# Side-chain replacements in a minibinder against a UPF0340 protein

The target, UPF0340 protein SAMN05216245_11116 from Bacillota (possibly one domain of it): MELAQIAAAVTSAAEELIAAAQPKPGRIFVLGCSTSEVLGSKIGTARSPETAEAILTALLAVTRAHGLYLAVQCCEHLNRALVVEEAAMDAFGLTQVTVHPVPEAGGSAASRAYELFARPVVVESVTADLGMDIGQTLIGMHLKRVAVPVRLRVKTVGEAILTAARTRPPLIGGERAKYF

The starting minibinder, 63 residues long: QKYKNKQRANELMLAADKYDDLREVHAMMFAFMAYVKEEYGKDVEDLTDAEFEEAIAYFLSQN

Co-folded model of the target and the binder:
Amino acid sequence: MELAQIAAAVTSAAEELIAAAQPKPGRIFVLGCSTSEVLGSKIGTARSPETAEAILTALLAVTRAHGLYLAVQCCEHLNRALVVEEAAMDAFGLTQVTVHPVPEAGGSAASRAYELFARPVVVESVTADLGMDIGQTLIGMHLKRVAVPVRLRVKTVGEAILTAARTRPPLIGGERAKYF
Amino acid sequence: QKYKNKQRANELMLAADKYDDLREVHAMMFAFMAYVKEEYGKDVEDLTDAEFEEAIAYFLSQN
């Protein structure tokens, strides 16, 4: 899989998801990404940094064009904490945590985001309006309820399975409730 | 084979029509990983195929 093809897949998937979700500006788009899964049979090469770069550069361009904050989930070694811009933390009152993500503890995508963001911080959790999970890193805890899966034309990024979600308000009440 | 078992478990949970919310699917994934750790003393990816099939079948039967 060429890096250009990875970047194109990410761009196409994110644009389709945003079209389906119709998020207002100033909302959070969460990314979970395993470069190990993207590389798949090519794992163990020096290509993890380039792969992370291609994915994040593409996704950051898309989210910025739509006025969205990008939150990048760290690996389980950092409790799936998220790299965000300080402005996002301030806008949503997010709880900062003390850590500097590196590839060995944070993962390649989160580490690269920490380098790419203008004022990076790491926060404990987010409540995002939409998101993509590249390689089944499990982003569900960082989405608003109800996190509705979205079927995209793009099914994979490299060798990684792509899962995407938008959100909707939950129905409350029950049999007697009126929803219209 | 890095995430073979997690991928399979996630696919089975997504295929169940009762989980229309990715938050719930991923909460069940964490519950399954905790169950495997407690009952098998292993991480999910360290299960043999036979252990995985036994674990996932029992786990889903309880939910």
């Amino acid at each position: 899989m060429e890096l250009a093809q990875i970047a194109a897949a990410v761009t196409s998937a994110a644009e389709e998801l945003i079209a389906a979700a119709q998020p207002k500006p100033g909302r959070i788009f969460v990314l979970g990404c395993s470069t190990s899964e993207v590389l798949g049979s090519k794992i163990g090469t020096a290509r993890s940094p380039e792969t992370a770069e291609a994915i994040l550069t593409a996704l950051l361009a898309v989210t910025r064009a739509h006025g969205l904050y990008l939150a990048v989930q760290c690996c389980e070694h950092l409790n799936r904490a998220l790299v965000v811009e300080e402005a996002a933390m301030d806008a949503f009152g997010l709880t900062q945590v003390t850590v500097h993500p590196v590839p060995e503890a944070g993962g390649s995508a989160a580490s690269r985001a920490y380098e790419l963001f203008a004022r990076p911080v790491v926060v404990e959790s987010v409540t995002a309006d939409l998101g993509m999970d590249i390689g089944q890193t499990l982003i569900g805890m960082h989405l608003k309820r109800v996190a509705v899966p979205v079927r995209l034309r793009v099914k994979t990024v490299g060798e990684a399975i792509l899962t995407a979600a938008r959100t909707r308000p939950p129905l409350i009440g029950g049999e007697r409730a009126k929803y219209f | 084979q890095k995430y073979k078992n997690k991928q399979r478990a996630n696919e089975l949970m997504l295929a169940a029509d009762k989980y229309d919310d990715l938050r719930e699917v991923h909460a069940m994934m964490f519950a399954f990983m905790a169950y495997v750790k407690e009952e098998y003393g292993k991480d999910v990816e360290d299960l043999t195929d036979a252990e995985f099939e036994e674990a996932i079948a029992y786990f889903l039967s309880q939910n």

The site consists largely of target loops and strands. The binder's first helix lies against target Gln136 and Ile161, the following loop meets target Val146 and Ala147, and the second helix covers the target loop around Leu138.

All structures and outcomes here come from computation, and none has been checked by experiment. Each variant is compared with the parent sequence, meaning the best design so far.

## 1. Phe30Arg

Does Phe30Arg make this a better binder?

Prediction: No, a far worse one. Binder Phe30, in the second helix, rests against target Arg80, Leu138 and Met141, and the variant has no reliable bound pose. Arginine probably suits neither the hydrophobic neighbours nor the nearby positive charge.

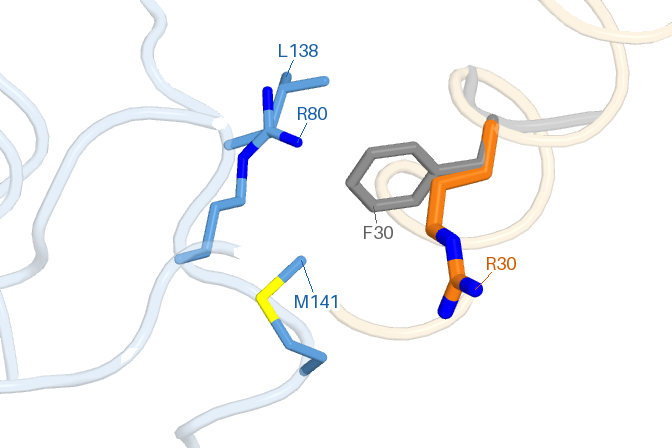
Phe30Arg overlaid on the parent pose, with the old side chain gray, the new one orange, and target Arg80, Leu138 and Met141 blue. These views use one predicted model apiece and draw its polar contacts as dashes; the discussion ignores those that don't recur across predictions.

## 2. Arg23Ile

Does the Arg23Ile variant show enhanced predicted affinity over the parent sequence?

Prediction: No, greatly diminished. Binder Arg23, in the second helix, hydrogen-bonds to the backbone of target Leu143 and lies against target Arg145 and Ala147. Isoleucine's short side chain cannot donate that bond, which may explain why no convincing complex forms.

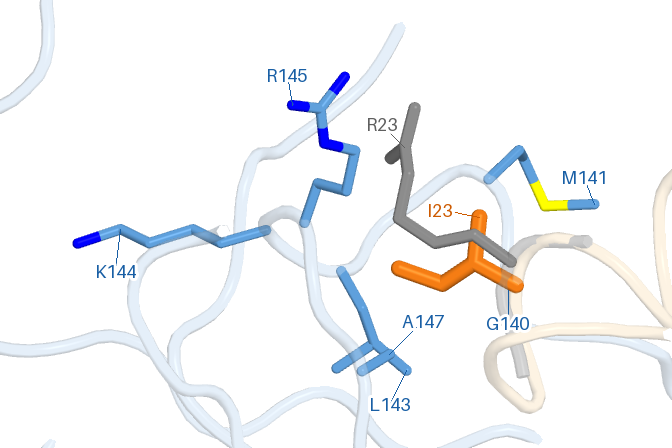
Arg23Ile on the parent pose, near target Leu143, Arg145 and Ala147.

## 3. Asp20Ala and Leu22Val

True or false: Asp20Ala with Leu22Val weakens modelled binding.

Prediction: True, markedly. Binder loop residue Asp20 only grazes target residues 146–149, while binder Leu22 opens the second helix, pairs backbones with target Ala147 and touches target Thr163. Valine, shorter and less suited to helices, may disturb this junction, though either replacement could be responsible.

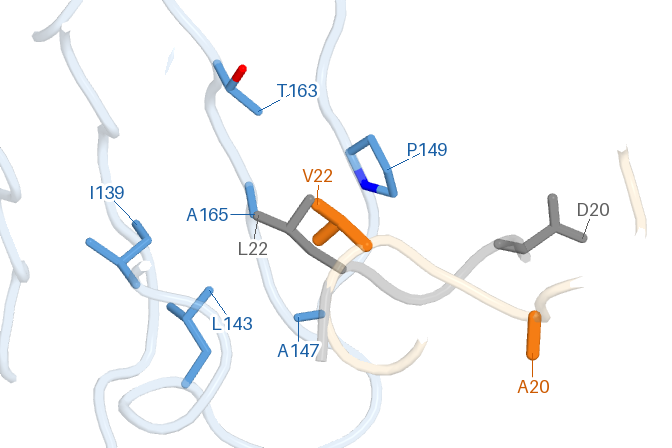
Leu22Val and Asp20Ala on the parent pose, near target Ala147, Pro149 and Thr163.

## 4. Lys2Asp, Asp21Leu and His26Asn

How do Lys2Asp, Asp21Leu and His26Asn affect the bound state?

Prediction: It is strongly destabilised. Binder Lys2 is peripheral, but binder Asp21 hydrogen-bonds to the target backbone at Ala147, as binder His26 does at Ile139 and Gly140. Leucine has no polar side chain and asparagine has less reach, so losing these bonds is a plausible cause.

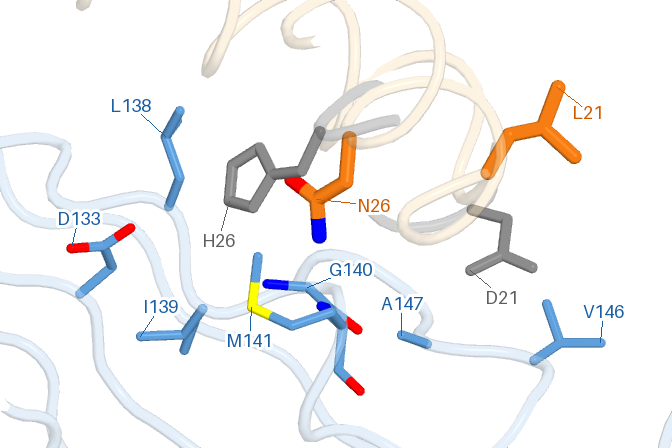
His26Asn and Asp21Leu on the parent pose, near target Ile139, Gly140 and Ala147.

## 5. Glu11His, His26Val and Phe30Ile

What is the binding consequence of Glu11His, His26Val and Phe30Ile?

Prediction: Decline, and a steep one. Binder Glu11 only brushes target Ile161, whereas the rings of binder His26 and Phe30 both press on target Leu138. Branched aliphatic side chains probably cover this loop poorly, and valine cannot reproduce histidine's hydrogen bonds.

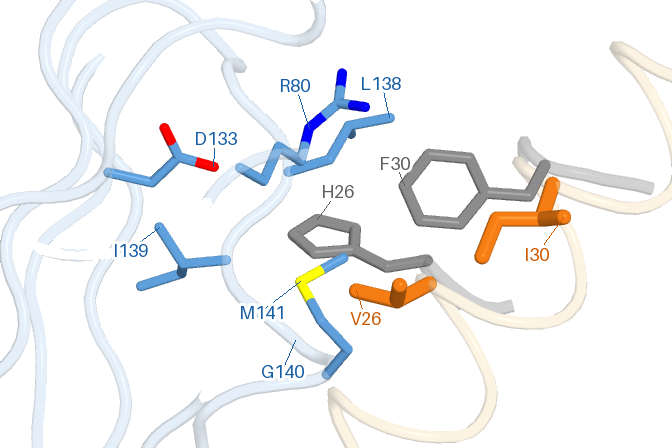
His26Val and Phe30Ile on the parent pose, near target Leu138, Ile139 and Met141.

## 6. Tyr3Leu and Lys6Glu

Do Tyr3Leu and Lys6Glu make a better binder?

Prediction: No, a much worse one. Binder Tyr3, in the N-terminal loop, leans on target Glu37, and binder Lys6 skims target Gln136. Removing the ring while adding negative charge near a target glutamate may be why the variant finds no dependable placement.

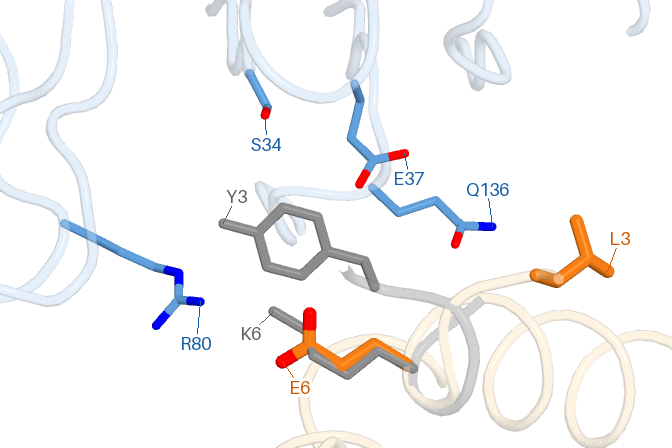
Tyr3Leu and Lys6Glu on the parent pose, near target Glu37 and Gln136.

## 7. Lys6Ser, Gln7Asn and Met33Arg

Do Lys6Ser, Gln7Asn and Met33Arg enhance computed affinity?

Prediction: No, it is sharply diminished. Binder Gln7, in the first helix, sits against target Gln136 and Ile161, while binder Lys6 and Met33 hardly reach the target. Asparagine may be too short to keep that packing, but its effect is not isolated.

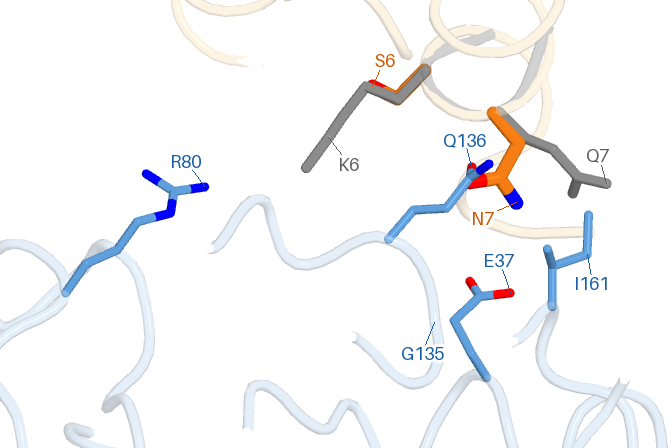
Gln7Asn and Lys6Ser on the parent pose, near target Gln136 and Ile161.

## 8. Tyr3Phe and Gln7Met

True or false: Tyr3Phe with Gln7Met gives a weaker binder.

Prediction: True, far weaker. The binder gives up a hydroxyl on the ring touching target Glu37 and an amide near target Gln136 and Ile161, and its pose becomes uncertain. The contacts do not explain so large a loss from such modest changes.

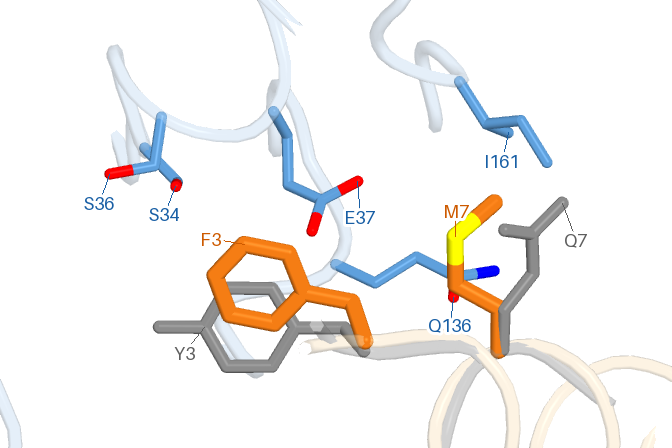
Tyr3Phe and Gln7Met on the parent pose, near target Glu37, Gln136 and Ile161.

## 9. Lys2Ala

How would you characterise the impact of Lys2Ala on the bound state?

Prediction: It is essentially unaltered. Binder Lys2 only grazes target Ser36 and Glu37, and alanine makes no lasting contact. Binder Asn10 and Leu22 also let go of target Gln136 and Thr163, respectively, at little apparent cost. The replacement is not kept.

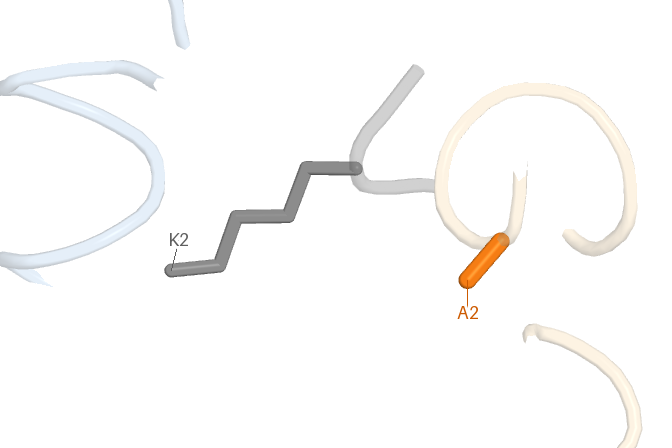
Lys2Ala, with the parent binder overlaid on the variant's pose.

## 10. Gln7Glu and Ala50Glu

What verdict describes the binding consequence of Gln7Glu with Ala50Glu?

Prediction: Decline. Binder Ala50, in the third helix, has no regular contact with the target. Suspicion therefore falls on binder position 7, where a charge beside hydrophobic target Ile161 could be costly, although position 50 may act indirectly.

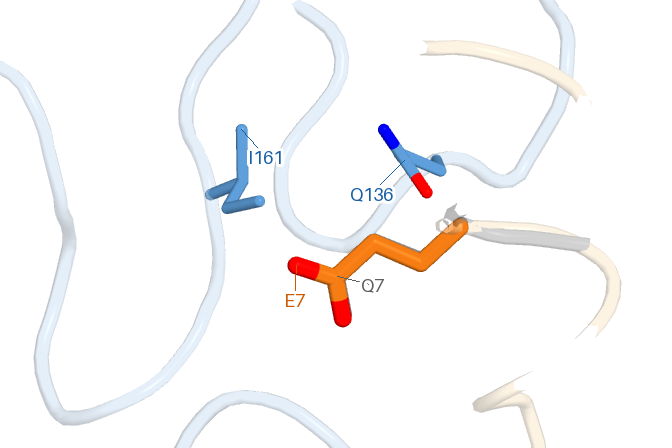
Gln7Glu on the parent pose, near target Gln136 and Ile161.

## 11. Tyr3Met, Asn10Tyr and Phe30Asp

Do Tyr3Met, Asn10Tyr and Phe30Asp improve the binder?

Prediction: No, they make it far worse. Binder Tyr3 and Asn10 touch target Glu37 and Gln136, respectively, so either change could matter. Aspartate at binder position 30, like arginine earlier, probably sits badly against target Leu138 and Met141.

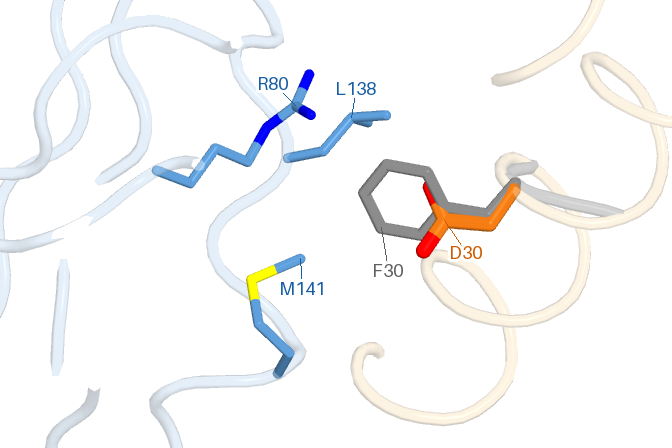
Phe30Asp on the parent pose, near target Arg80, Leu138 and Met141.

## 12. Tyr3Leu and Leu22Ile

Does the variant with Tyr3Leu and Leu22Ile show enhanced predicted affinity?

Prediction: No, much diminished. The binder loses its ring against target Glu37 and gains a beta-branched residue where its backbone pairs with target Ala147. Both kinds of change appear in earlier unfavorable variants, but neither is tested alone.

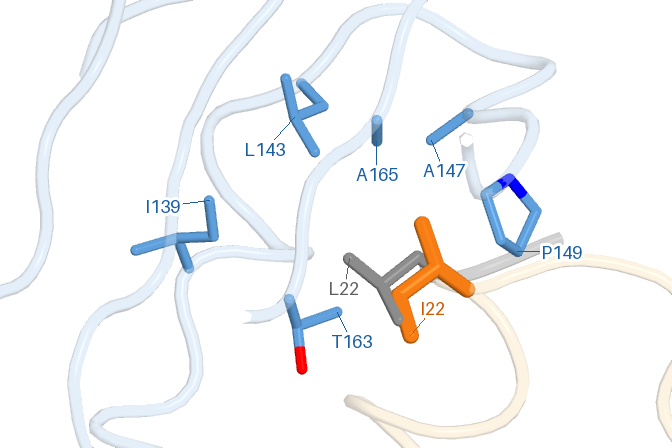
Leu22Ile on the parent pose, near target Ile139, Ala147 and Thr163.

## 13. Lys6Met and Gln7Leu

True or false: Lys6Met with Gln7Leu weakens modelled binding.

Prediction: False, it becomes stronger. The pose shifts: binder Leu7 leaves target Gln136 and nestles against target Lys155, Thr156 and Ile161, while binder Met6 merely brushes that isoleucine. Leucine's hydrophobic fit is the likelier contributor, though the two replacements are not separated.

Binder Lys2 and Tyr3 gain hydrogen bonds to target Glu159 and Glu37, respectively, while binder Asn10, Leu22 and Arg23 lose some packing. Both replacements enter the parent sequence.

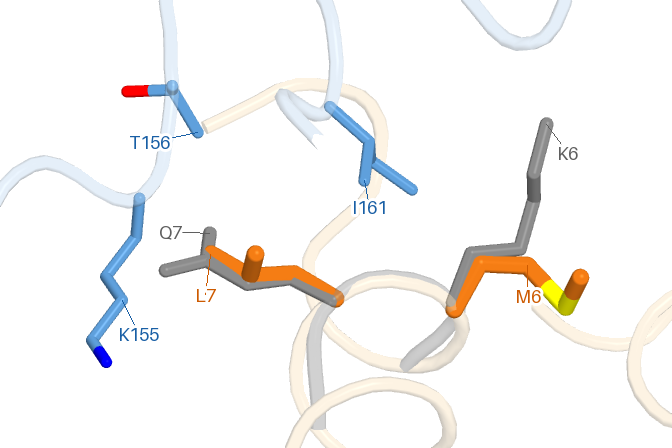
Gln7Leu and Lys6Met near target Lys155, Thr156 and Ile161, with the earlier binder overlaid on the variant's pose.

## 14. His26Tyr

What does His26Tyr do to the bound state?

Prediction: It stabilises it. In the shifted pose, binder His26 simply rests on target Leu138. Tyrosine keeps that contact and hydrogen-bonds to target Asp133 and the backbone of target Ile139. Its longer, hydroxyl-tipped side chain apparently reaches partners that histidine now misses. Tyr26 is carried forward.

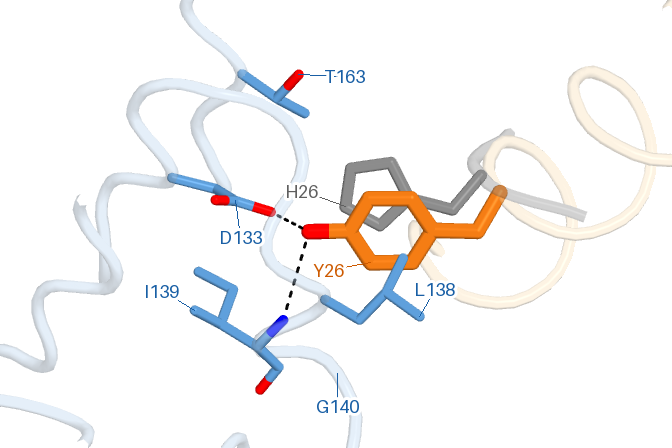
His26Tyr near target Asp133, Leu138 and Ile139.

## 15. Tyr3Asn

What is the binding consequence of Tyr3Asn?

Prediction: Negligible. Binder Tyr3 hydrogen-bonds to target Glu37, whereas asparagine bonds to the backbone of target Glu159, and both touch target Ile161. Binder Lys2 also loses its bond to target Gly40. The exchanges seem to balance, and the parent sequence stands.

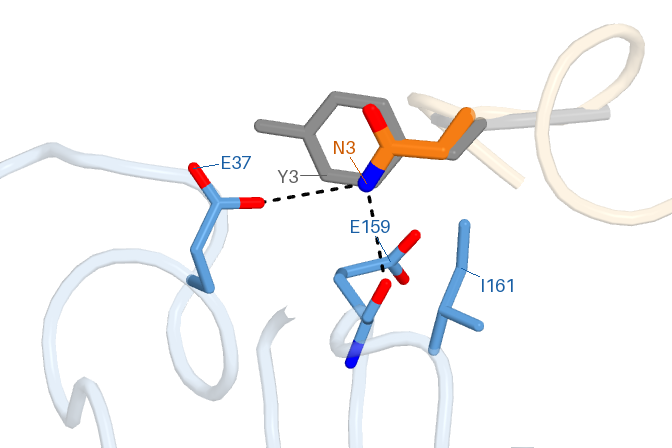
Tyr3Asn near target Glu37, Glu159 and Ile161.

## 16. Gln1Met, Tyr3Asn and Met33Gln

Do Gln1Met, Tyr3Asn and Met33Gln make a better binder?

Prediction: Yes, they do. Binder Met1 settles against target Thr156 and Glu159, which glutamine scarcely reaches. Binder Asn3 retains the bond to target Glu37 and contact with target Ile161, while binder Gln33 stays clear and binder Lys2 again loses its bond to target Gly40.

Since Tyr3Asn alone is about neutral, methionine's packing is a plausible source of the gain, though it is not isolated. All three replacements are kept.

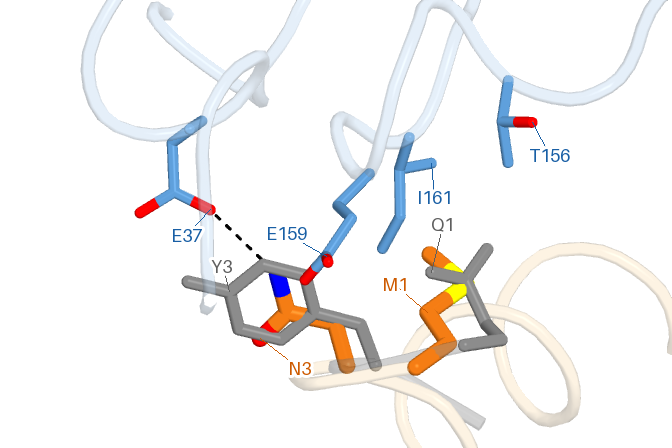
Tyr3Asn and Gln1Met near target Glu37, Thr156, Glu159 and Ile161.

## 17. Met1Val, Glu11Ile and Met29Tyr

Do Met1Val, Glu11Ile and Met29Tyr enhance expected affinity over the parent sequence?

Prediction: No, it is greatly diminished. Valine may fall short of target Thr156 and Glu159, isoleucine removes a complementary charge beside target Lys155, and tyrosine adds bulk where binder Met29 just grazes target Gln136. Without a trustworthy pose, the cause remains open. None is kept.

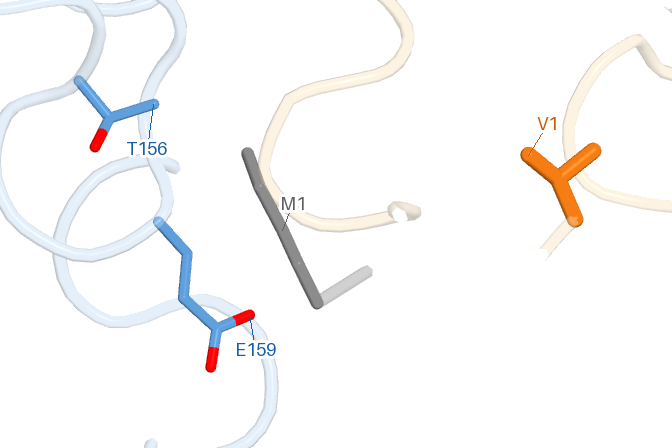
Met1Val on the parent pose, near target Thr156 and Glu159.

## What does this target want from a binder?

The best design is variant 16, predicted to be far better than the start. It carries Gln1Met, Tyr3Asn, Lys6Met, Gln7Leu, His26Tyr and Met33Gln.

Its sequence: MKNKNMLRANELMLAADKYDDLREVYAMMFAFQAYVKEEYGKDVEDLTDAEFEEAIAYFLSQN

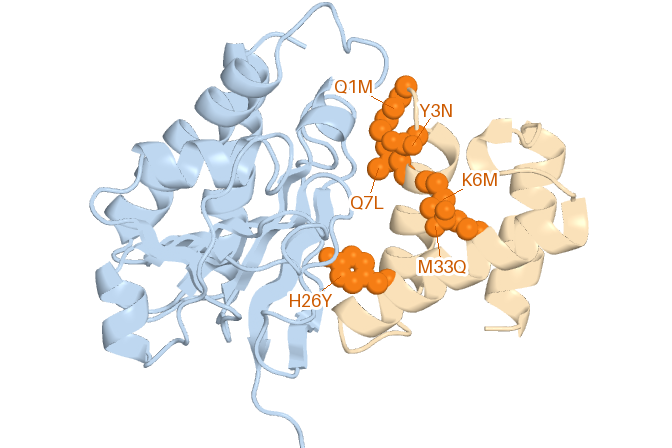
The final complex, with the target pale blue, the binder pale orange and side chains that differ from the start as orange spheres.

In and just before the binder's second helix, the predictions favor hydrogen bonds to the target backbone, flanked by hydrophobic packing. Binder Asp21 and Leu22 bond to target Ala147, with the leucine against target Ile139 and Ala165, and binder Arg23 bonds to target Gly140 and Leu143. Aromatic rings at binder positions 26 and 30 cover target Leu138. Tyrosine at 26, which also reaches target Asp133, is the only gain traced to a single replacement.

Toward the binder's N-terminus, they favor hydrophobic Met1 and Leu7 around target Thr156, and a hydrogen-bonding side chain, asparagine or tyrosine, at position 3 facing target Glu37. Binder Glu11 meets target Lys155, and binder Leu14 rests on target Pro149 and Arg151.

The predictions argue against arginine at binder position 30 and isoleucine at 23. With less certainty, because these changes come in combinations, they also disfavor negative charge at binder positions 7 and 30, beta-branching at 22, and small side chains at 26.